The target is the twin-arginine translocation signal domain-containing protein from an Acidobacteriota bacterium.

Target sequence: MQPITRRKFSQIISAAGLAGTALLETMYAEMQDAGGISLESVRSFLALSGTKVQDDQIVSVQASLERALDSMKRIRDRTVPQNREPAVIFRVRR

Starting nanobody, numbered sequentially rather than by an antibody scheme: QVQLQESGGGLVQPGGSLRLSCAASGTRFKYRSMGWYRQAPGKERELVASITKYGDTEYAESVEGRFTISRDNVKNTLYLQMNSLKPEDTAMYYCRDAYYGSWGQGTQVTVSS

This is the structural model for those sequences.
């Protein structure tokens, strides 16, 4: 399976609208709290993308998604003043 | 929560080298993406180098080729090897979890003849 790039990840998230945004927020919270995303979040992403994978590929997809999240985080850190806590932006609730 | 302590700063001449250390306490350091940041007087903090839990590294253009980030998951320690130091590298240096974080006190690096 080809690695999931930051651009491909962003395209899938954007195409899914509010469901994509909610999943992205969940994934960032999981990275913050546990240092990695849950397999439930991996399966949710695959459902949004319409991709089926074998069970033995799930860990590889997890790693690919975590690398994409790290890449997106680095880009945001370079464009936002570093005196702000990164996770706060994704935890606004109404 | 991960607690982080920076060390290894000091005064060094241009062209010199320093190795910064960041000792982590708490659980699961090996599962954390980490970064070094710096803040020079009158400037905002900037990302200098990052390393993912998978070992993937990225650097600011201003330090690429001169600085090397690394991690030791057995010792729970993050490192920044700084070579060919320039006066422009003078700053307070901070380590940080990429996704979590209060800023520590940092370690001062001063590059001056």
């Amino acid at each position: 399976m080809q690695p999931i790039t930051r651009r491909k990840f962003s395209q899938i998230i954007s195409a899914a609208g509010l469901a994509g945004t909610a999943l992205l927020e969940t994934m960032y919270a999981e990275m913050q709290d546990a240092g990695g995303i849950s397999l439930e979040s991996v399966r949710s992403f695959l459902a949004l993308s319409g991709t089926k994978v074998q069970d033995d590929q799930i860990v590889s997809v997890q790693a690919s998604l975590e690398r994409a999240l790290d890449s997106m985080k680095r880009i945001r850190d370079r464009t936002v003043p570093q005196n702000r806590e990164p996770a706060v932006i994704f935890r606004v609730r109404r | 929560q991960v607690q982080l302590q920076e060390s290894g700063g000091g005064l060094v001449q241009p062209g010199g080298s320093l190795r910064l250390s960041c000792a982590a306490s708490g659980t699961r350091f090996k599962y954390r993406s980490m970064g070094w940041y710096r803040q020079a007087p009158g400037k905002e903090r900037e990302l200098v180098a990052s390393i993912t839990k998978y070992g993937d590294t990225e650097y600011a253009e201003s330090v690429e080729g001169r600085f090397t980030i690394s991690r030791d998951n057995v010792k729970n320690t993050l490192y920044l090897q700084m070579n060919s130091l320039k006066p422009e590298d003078t700053a307070m240096y901070y380590c940080r979890d990429a996704y979590y974080g209060s800023w520590g006190q940092g370690t001062q690096v001063t590059v001056s003849s």

Nothing here is measured; every structure and every effect on binding is predicted.

## Mutant 1: position 100

Q: Would p.Tyr100Gly leave the nanobody binding any differently from the starting design?

A: No, predicted binding is essentially the same. Tyr100 in CDR3 rests against target Gln32, whereas glycine makes no lasting contact, so that packing appears dispensable. The starting sequence remains the working design.

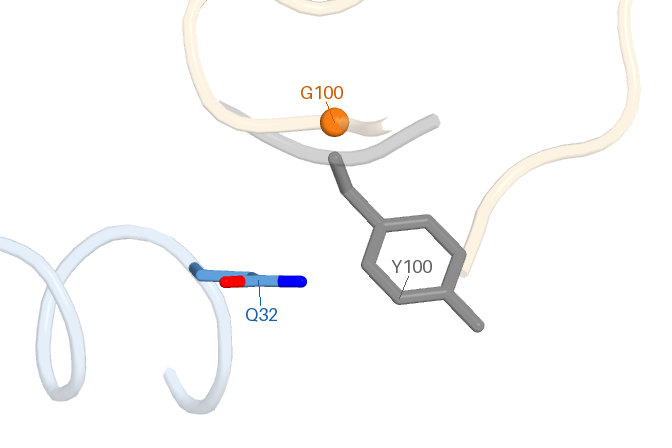
The p.Tyr100Gly replacement beside target Gln32, with the old residue gray, the new one orange and the target blue. Dashes in these pictures mark polar contacts in a single prediction; the text follows the consensus of the predictions, so the two can differ.

## Mutant 2: position 98

Q: Does p.Ala98Leu leave affinity intact?

A: No, predicted affinity drops. Ala98 in CDR3 hydrogen-bonds through its backbone to target Lys73. The mutant cannot be placed reliably on the target, perhaps because leucine's shape fits poorly here. Alanine stays.

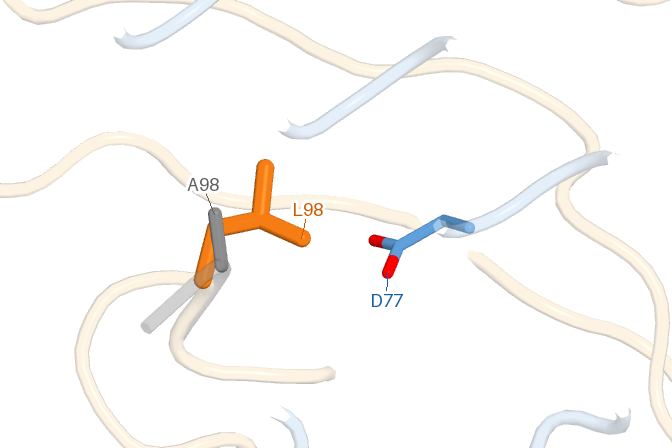
The p.Ala98Leu mutant laid onto the working design's pose, near target Asp77.

## Mutant 3: position 54

Q: True or false: relative to the working design, p.Tyr54Asn would favor binding.

A: False; it is predicted to disfavor binding and is dropped. Tyr54 in CDR2 lies against target Ala63, Glu66 and Arg67 and hydrogen-bonds to Glu66. Asparagine's contacts are uncertain, but it is probably too small to cover this stretch of helix.

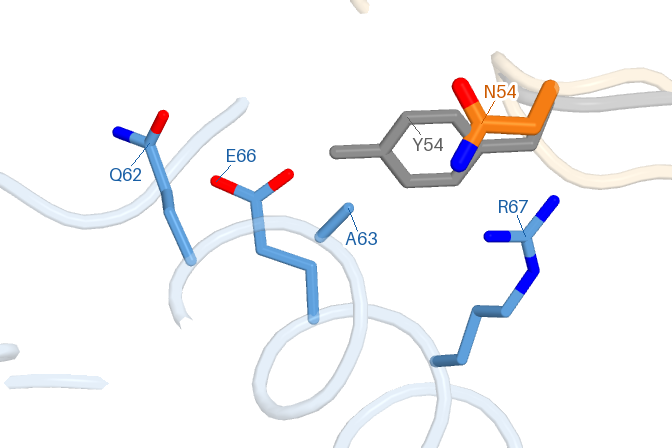
The p.Tyr54Asn mutant overlaid on the earlier pose, with target Gln62, Ala63, Glu66 and Arg67.

## Mutant 4: position 58

Q: With p.Glu58Gln, would the binder hold the target more firmly?

A: No, less firmly in the prediction, so glutamate stays. Glu58 in CDR2 packs against target Arg74 and forms a salt bridge with it. No dependable mutant structure emerges, but glutamine is similar in size and neutral, which suggests that the charge matters.

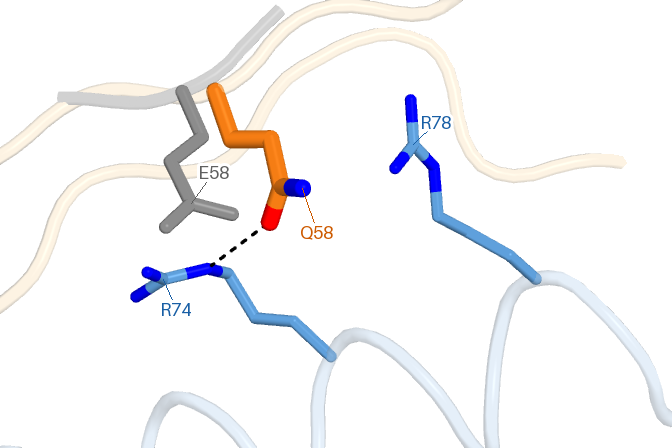
The p.Glu58Gln replacement with target Arg74 and Arg78.

## Mutant 5: positions 31 and 100

Q: Would p.Tyr31Phe + p.Tyr100Phe make any difference to binding?

A: No, essentially none is predicted. In CDR1, Tyr31 grazes target Ala34 and Gly35, and Phe31 still brushes Gly35. Phe100 preserves the packing against target Gln32. Neither hydroxyl seems important, and the pair is not carried forward.

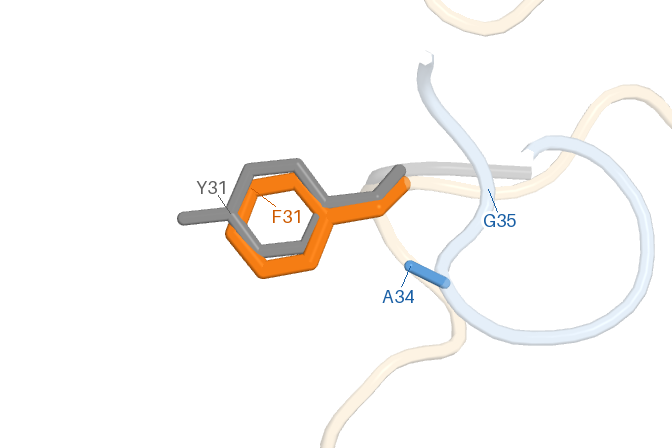
The p.Tyr31Phe replacement with target Ala34 and Gly35.

## Mutant 6: position 101

Q: Does p.Gly101Leu leave affinity intact?

A: Yes, computed affinity is intact. Neither glycine nor leucine at this CDR3 position keeps in contact with the target, so the added hydrophobic surface apparently finds no partner. The working design is unchanged.

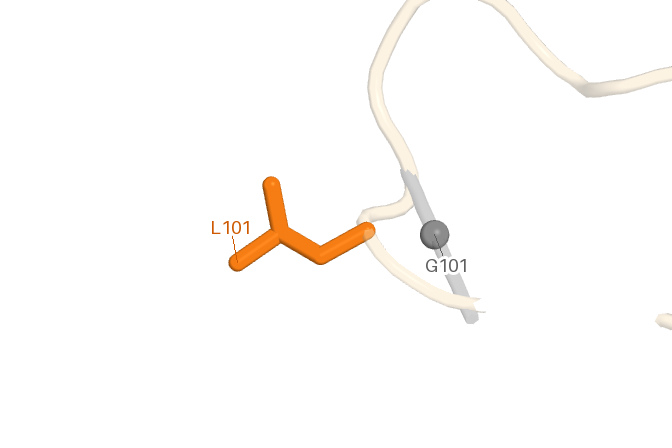
The p.Gly101Leu replacement, with the old binder laid onto the new pose and no target residue near enough to draw.

## Mutant 7: position 33

Q: True or false: p.Ser33Leu would favor binding over the working design.

A: True, predicted binding improves, and this mutant becomes the working design. Ser33 in CDR1 hydrogen-bonds to target Asp70; leucine instead packs against Asp70 and Lys73. Covering the carbon-rich parts of these charged side chains may be worth more than the lost bond. Elsewhere, binder Tyr31 settles against target Gly35, while binder Ser50 and the backbone of Asp56 gain hydrogen bonds to target Arg74.

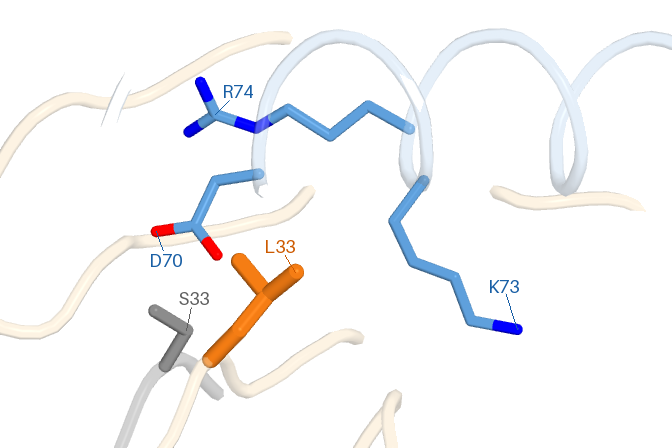
The p.Ser33Leu replacement with target Asp70, Lys73 and Arg74.

## Mutant 8: positions 28 and 54

Q: Given p.Arg28His + p.Tyr54Arg, would the binder grip more firmly?

A: No, the predicted grip is far weaker, and neither is kept. Binder Arg28 in CDR1 touches target Ala34 and hydrogen-bonds to its backbone, while Tyr54 lies on target Ala63 and Arg67 and bonds to Glu66. The mutant's placement is unresolved. Arg54 might repel target Arg67, but the replacements' effects cannot be separated.

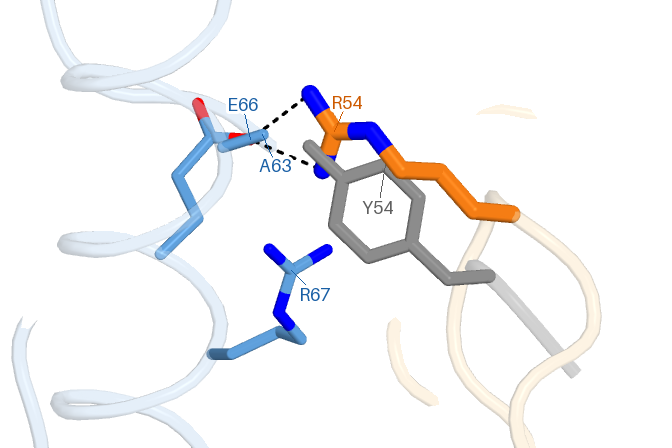
The p.Tyr54Arg replacement with target Ala63, Glu66 and Arg67.

## Mutant 9: position 31

Q: Would p.Tyr31Lys change how strongly the nanobody binds?

A: No, modelled binding is about the same. Lysine rests on target Gly35 as tyrosine does, suggesting a tolerant position. Binder Arg28 gains a hydrogen bond to the backbone of target Asp33 without evident benefit. Tyr31 stays.

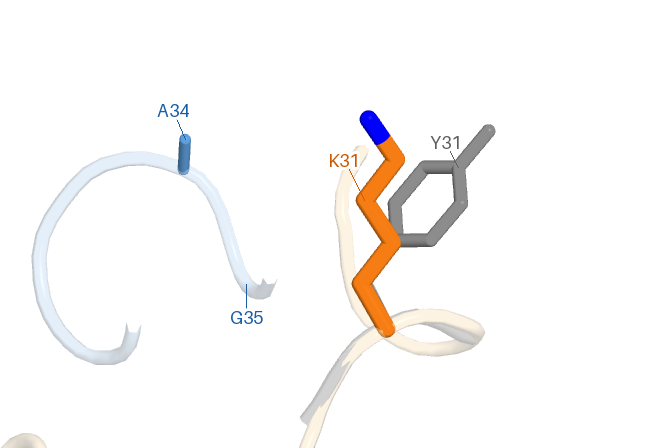
The p.Tyr31Lys replacement with target Ala34 and Gly35.

## Mutant 10: position 99

Q: Does p.Tyr99Val preserve affinity?

A: No, predicted affinity falls sharply, so tyrosine stays. Tyr99 in CDR3 nestles among target Tyr28, Met31, Gln32 and Lys73, hydrogen-bonding to the backbones of target Leu69 and Asp70 and to the Asp70 side chain. The mutant has no trustworthy pose; valine probably lacks both the reach and the hydroxyl this site needs.

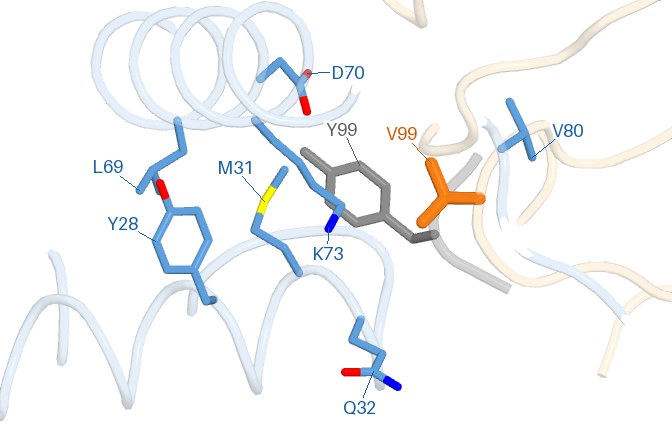
The p.Tyr99Val replacement with target Tyr28, Met31, Gln32, Leu69, Asp70, Lys73 and Val80.

## Mutant 11: position 96

Q: True or false: p.Arg96Tyr would favor binding.

A: False; it is expected to disfavor binding greatly and is discarded. Arg96 in CDR3 forms a salt bridge with target Asp77, despite lying near the like charge of target Lys73. Tyrosine's contacts cannot be established, but losing the bridge or accommodating a ring plausibly outweighs any relief from repulsion.

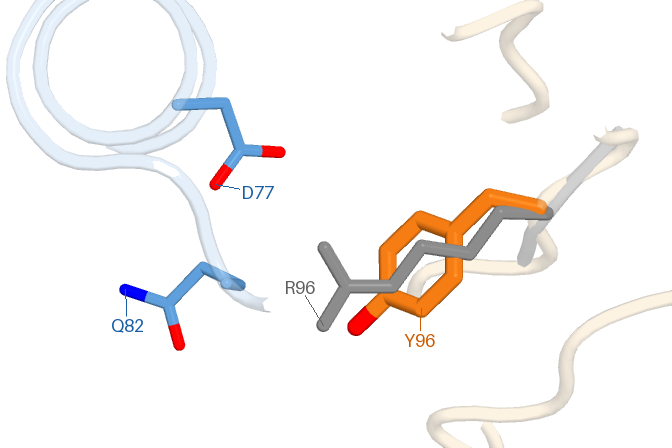
The p.Arg96Tyr mutant laid onto the earlier pose, with target Asp77 and Gln82.

## Mutant 12: positions 31 and 99

Q: Carrying p.Tyr31Leu + p.Tyr99Leu, would the binder hold on more firmly?

A: No, far less firmly by prediction, and the pair is dropped. Tyr31 leans on target Gly35, whereas Tyr99 spans the target helices bearing Gln32 and Asp70. Where the leucines sit is unclear. The earlier tolerance at position 31 makes losing Tyr99 the likelier cause.

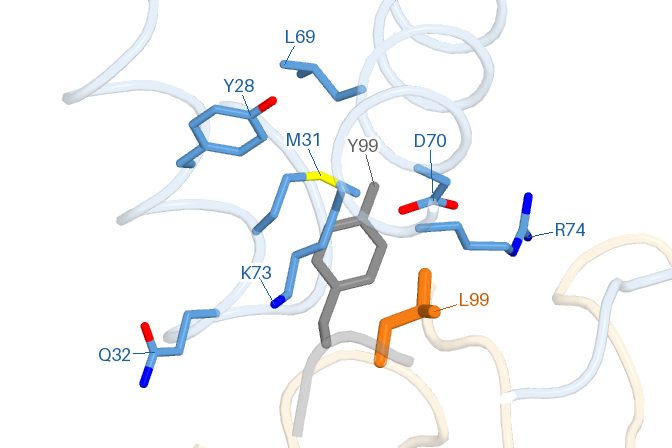
The p.Tyr99Leu replacement with target Tyr28, Met31, Gln32, Leu69, Asp70, Lys73 and Arg74.

## Mutant 13: positions 31 and 99

Q: Would p.Tyr31Leu + p.Tyr99Thr bind any differently from the working design?

A: Yes, much more weakly, as computed, so both tyrosines stay. The same contacts are at stake, and no convincing complex emerges. Threonine has a hydroxyl, but is presumably too short to deliver it to target Leu69 and Asp70 or to replace the ring's packing.

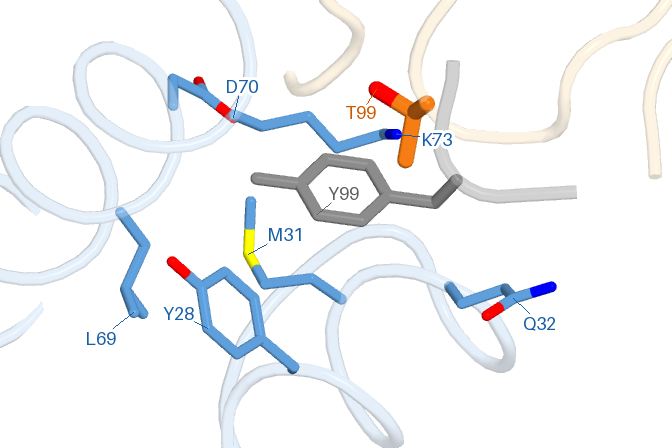
The p.Tyr99Thr replacement with target Tyr28, Met31, Gln32, Leu69, Asp70 and Lys73.

## Mutant 14: positions 53 and 98

Q: Does p.Lys53Arg + p.Ala98Ile leave affinity unchanged?

A: No, predicted affinity increases greatly, and both join Leu33 in the working design. Arg53 in CDR2 keeps lysine's salt bridge with target Glu66 and hydrogen bond to the backbone of target Gly35. Ile98 packs against target Lys73, as alanine does.

The contacts change elsewhere. Framework Arg45 and Leu47 gain backbone-to-backbone hydrogen bonds with target Val80 and Arg78, respectively, and binder Tyr37 shifts its bond from the side chain of target Asp77 to its backbone. Binder Asp56 loses its backbone bond to target Arg74, and Glu58 a salt bridge with target Arg78.

The new backbone pairing may explain the gain, but neither replacement can be credited alone. Still, bulk at position 98 seems an insufficient explanation for mutant 2.

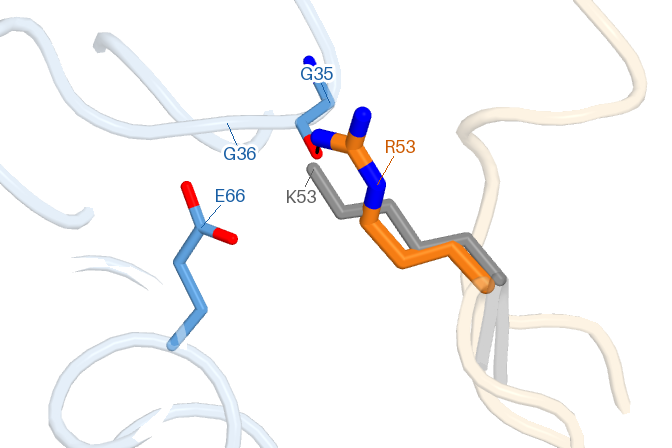
The p.Lys53Arg replacement with target Gly35, Gly36 and Glu66.

## Mutant 15: position 99

Q: True or false: in this working design, p.Tyr99Leu alone would favor binding.

A: False; predicted binding is far weaker, and tyrosine stays. Tyr99 fits against target Tyr28, Met31, Gln32, Asp70 and Lys73 and hydrogen-bonds to Leu69 and Asp70. Although its structure is uncertain, this single mutant suggests that hydrophobicity cannot stand in for the ring and hydroxyl.

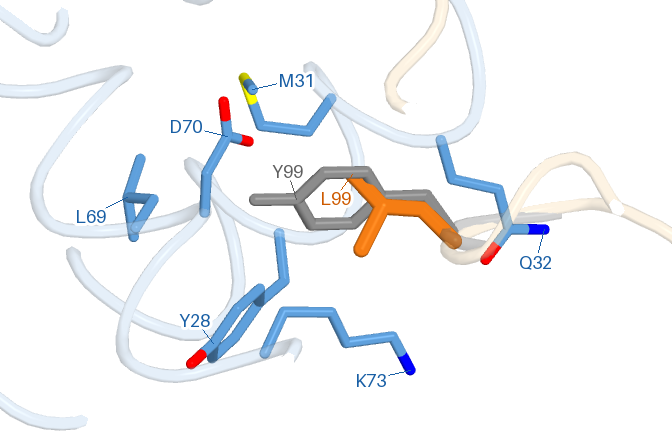
The p.Tyr99Leu mutant overlaid on the earlier pose, with target Tyr28, Met31, Gln32, Leu69, Asp70 and Lys73.

## Mutant 16: positions 32 and 33

Q: With p.Arg32Tyr + p.Leu33Ser, would the binder hold more tightly?

A: No, the modelled hold is far looser, and neither is kept. In CDR1, Arg32 hydrogen-bonds to the backbone of target Gln32, and Leu33 now lies against target Asp70 and Arg74. The new contacts are unresolved. Undoing mutant 7 probably contributes, while the share due to Tyr32 is unknown.

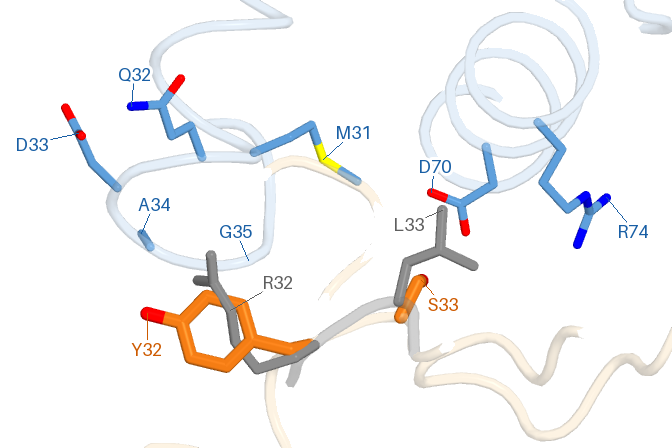
The p.Arg32Tyr + p.Leu33Ser mutant laid onto the earlier pose, with target Met31 through Gly35, Asp70 and Arg74.

## Mutant 17: position 54

Q: Would p.Tyr54Ile alter binding?

A: Yes, predicted binding is much weaker, so Tyr54 stays. Tyrosine covers target Ala63 and Arg67 and hydrogen-bonds to Glu66, while isoleucine only skims Arg67. The loss of both packing and polar contact likely explains the drop.

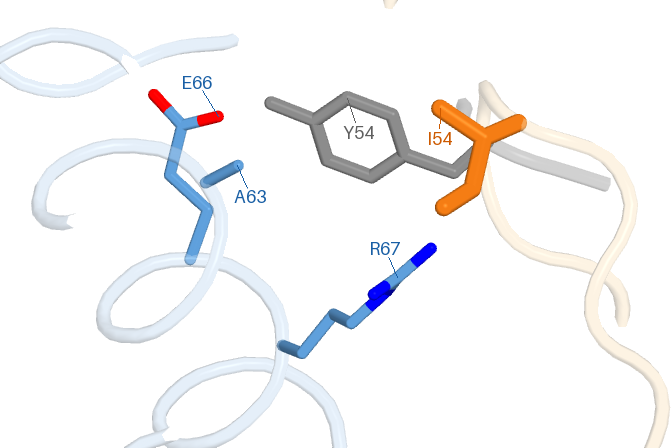
The p.Tyr54Ile replacement with target Ala63, Glu66 and Arg67.

## What the target wants

The best design carries p.Ser33Leu + p.Lys53Arg + p.Ala98Ile and is predicted to bind far better than the start.

Its sequence: QVQLQESGGGLVQPGGSLRLSCAASGTRFKYRLMGWYRQAPGKERELVASITRYGDTEYAESVEGRFTISRDNVKNTLYLQMNSLKPEDTAMYYCRDIYYGSWGQGTQVTVSS

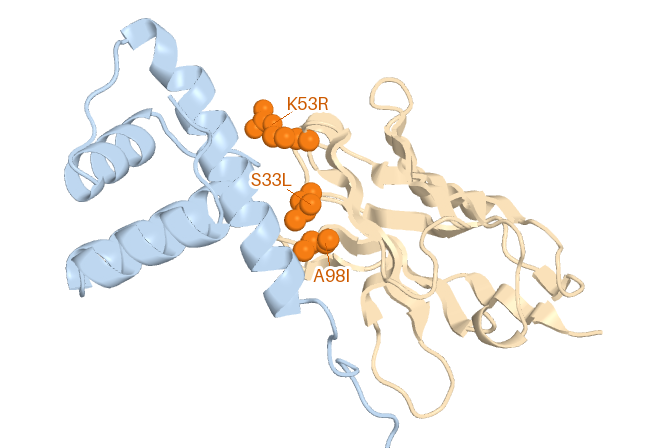
The whole final complex, with the target pale blue, the binder pale orange and the side chains changed by p.Ser33Leu + p.Lys53Arg + p.Ala98Ile as orange spheres.

The predictions favor tyrosines at binder positions 54 and 99, where ring packing combines with hydrogen bonding against the target's helices. They also favor complementary charges: binder Glu58 facing target Arg74, and binder Arg96 facing target Asp77.

Around these anchors, they prefer leucine to serine at position 33, against target Asp70. Arg53 and Ile98, beside target Glu66 and Lys73 respectively, are favored as a pair, accompanied by framework backbone bonds to the target's Arg78–Val80 loop.

Binder positions 31, 100 and 101 accept some variation without predicted gain. The changes to avoid, by these predictions, are trading either anchoring tyrosine for a nonaromatic residue, removing the charge at 58 or 96, placing leucine at 98 in the starting design, and combining Tyr32 with a return to Ser33.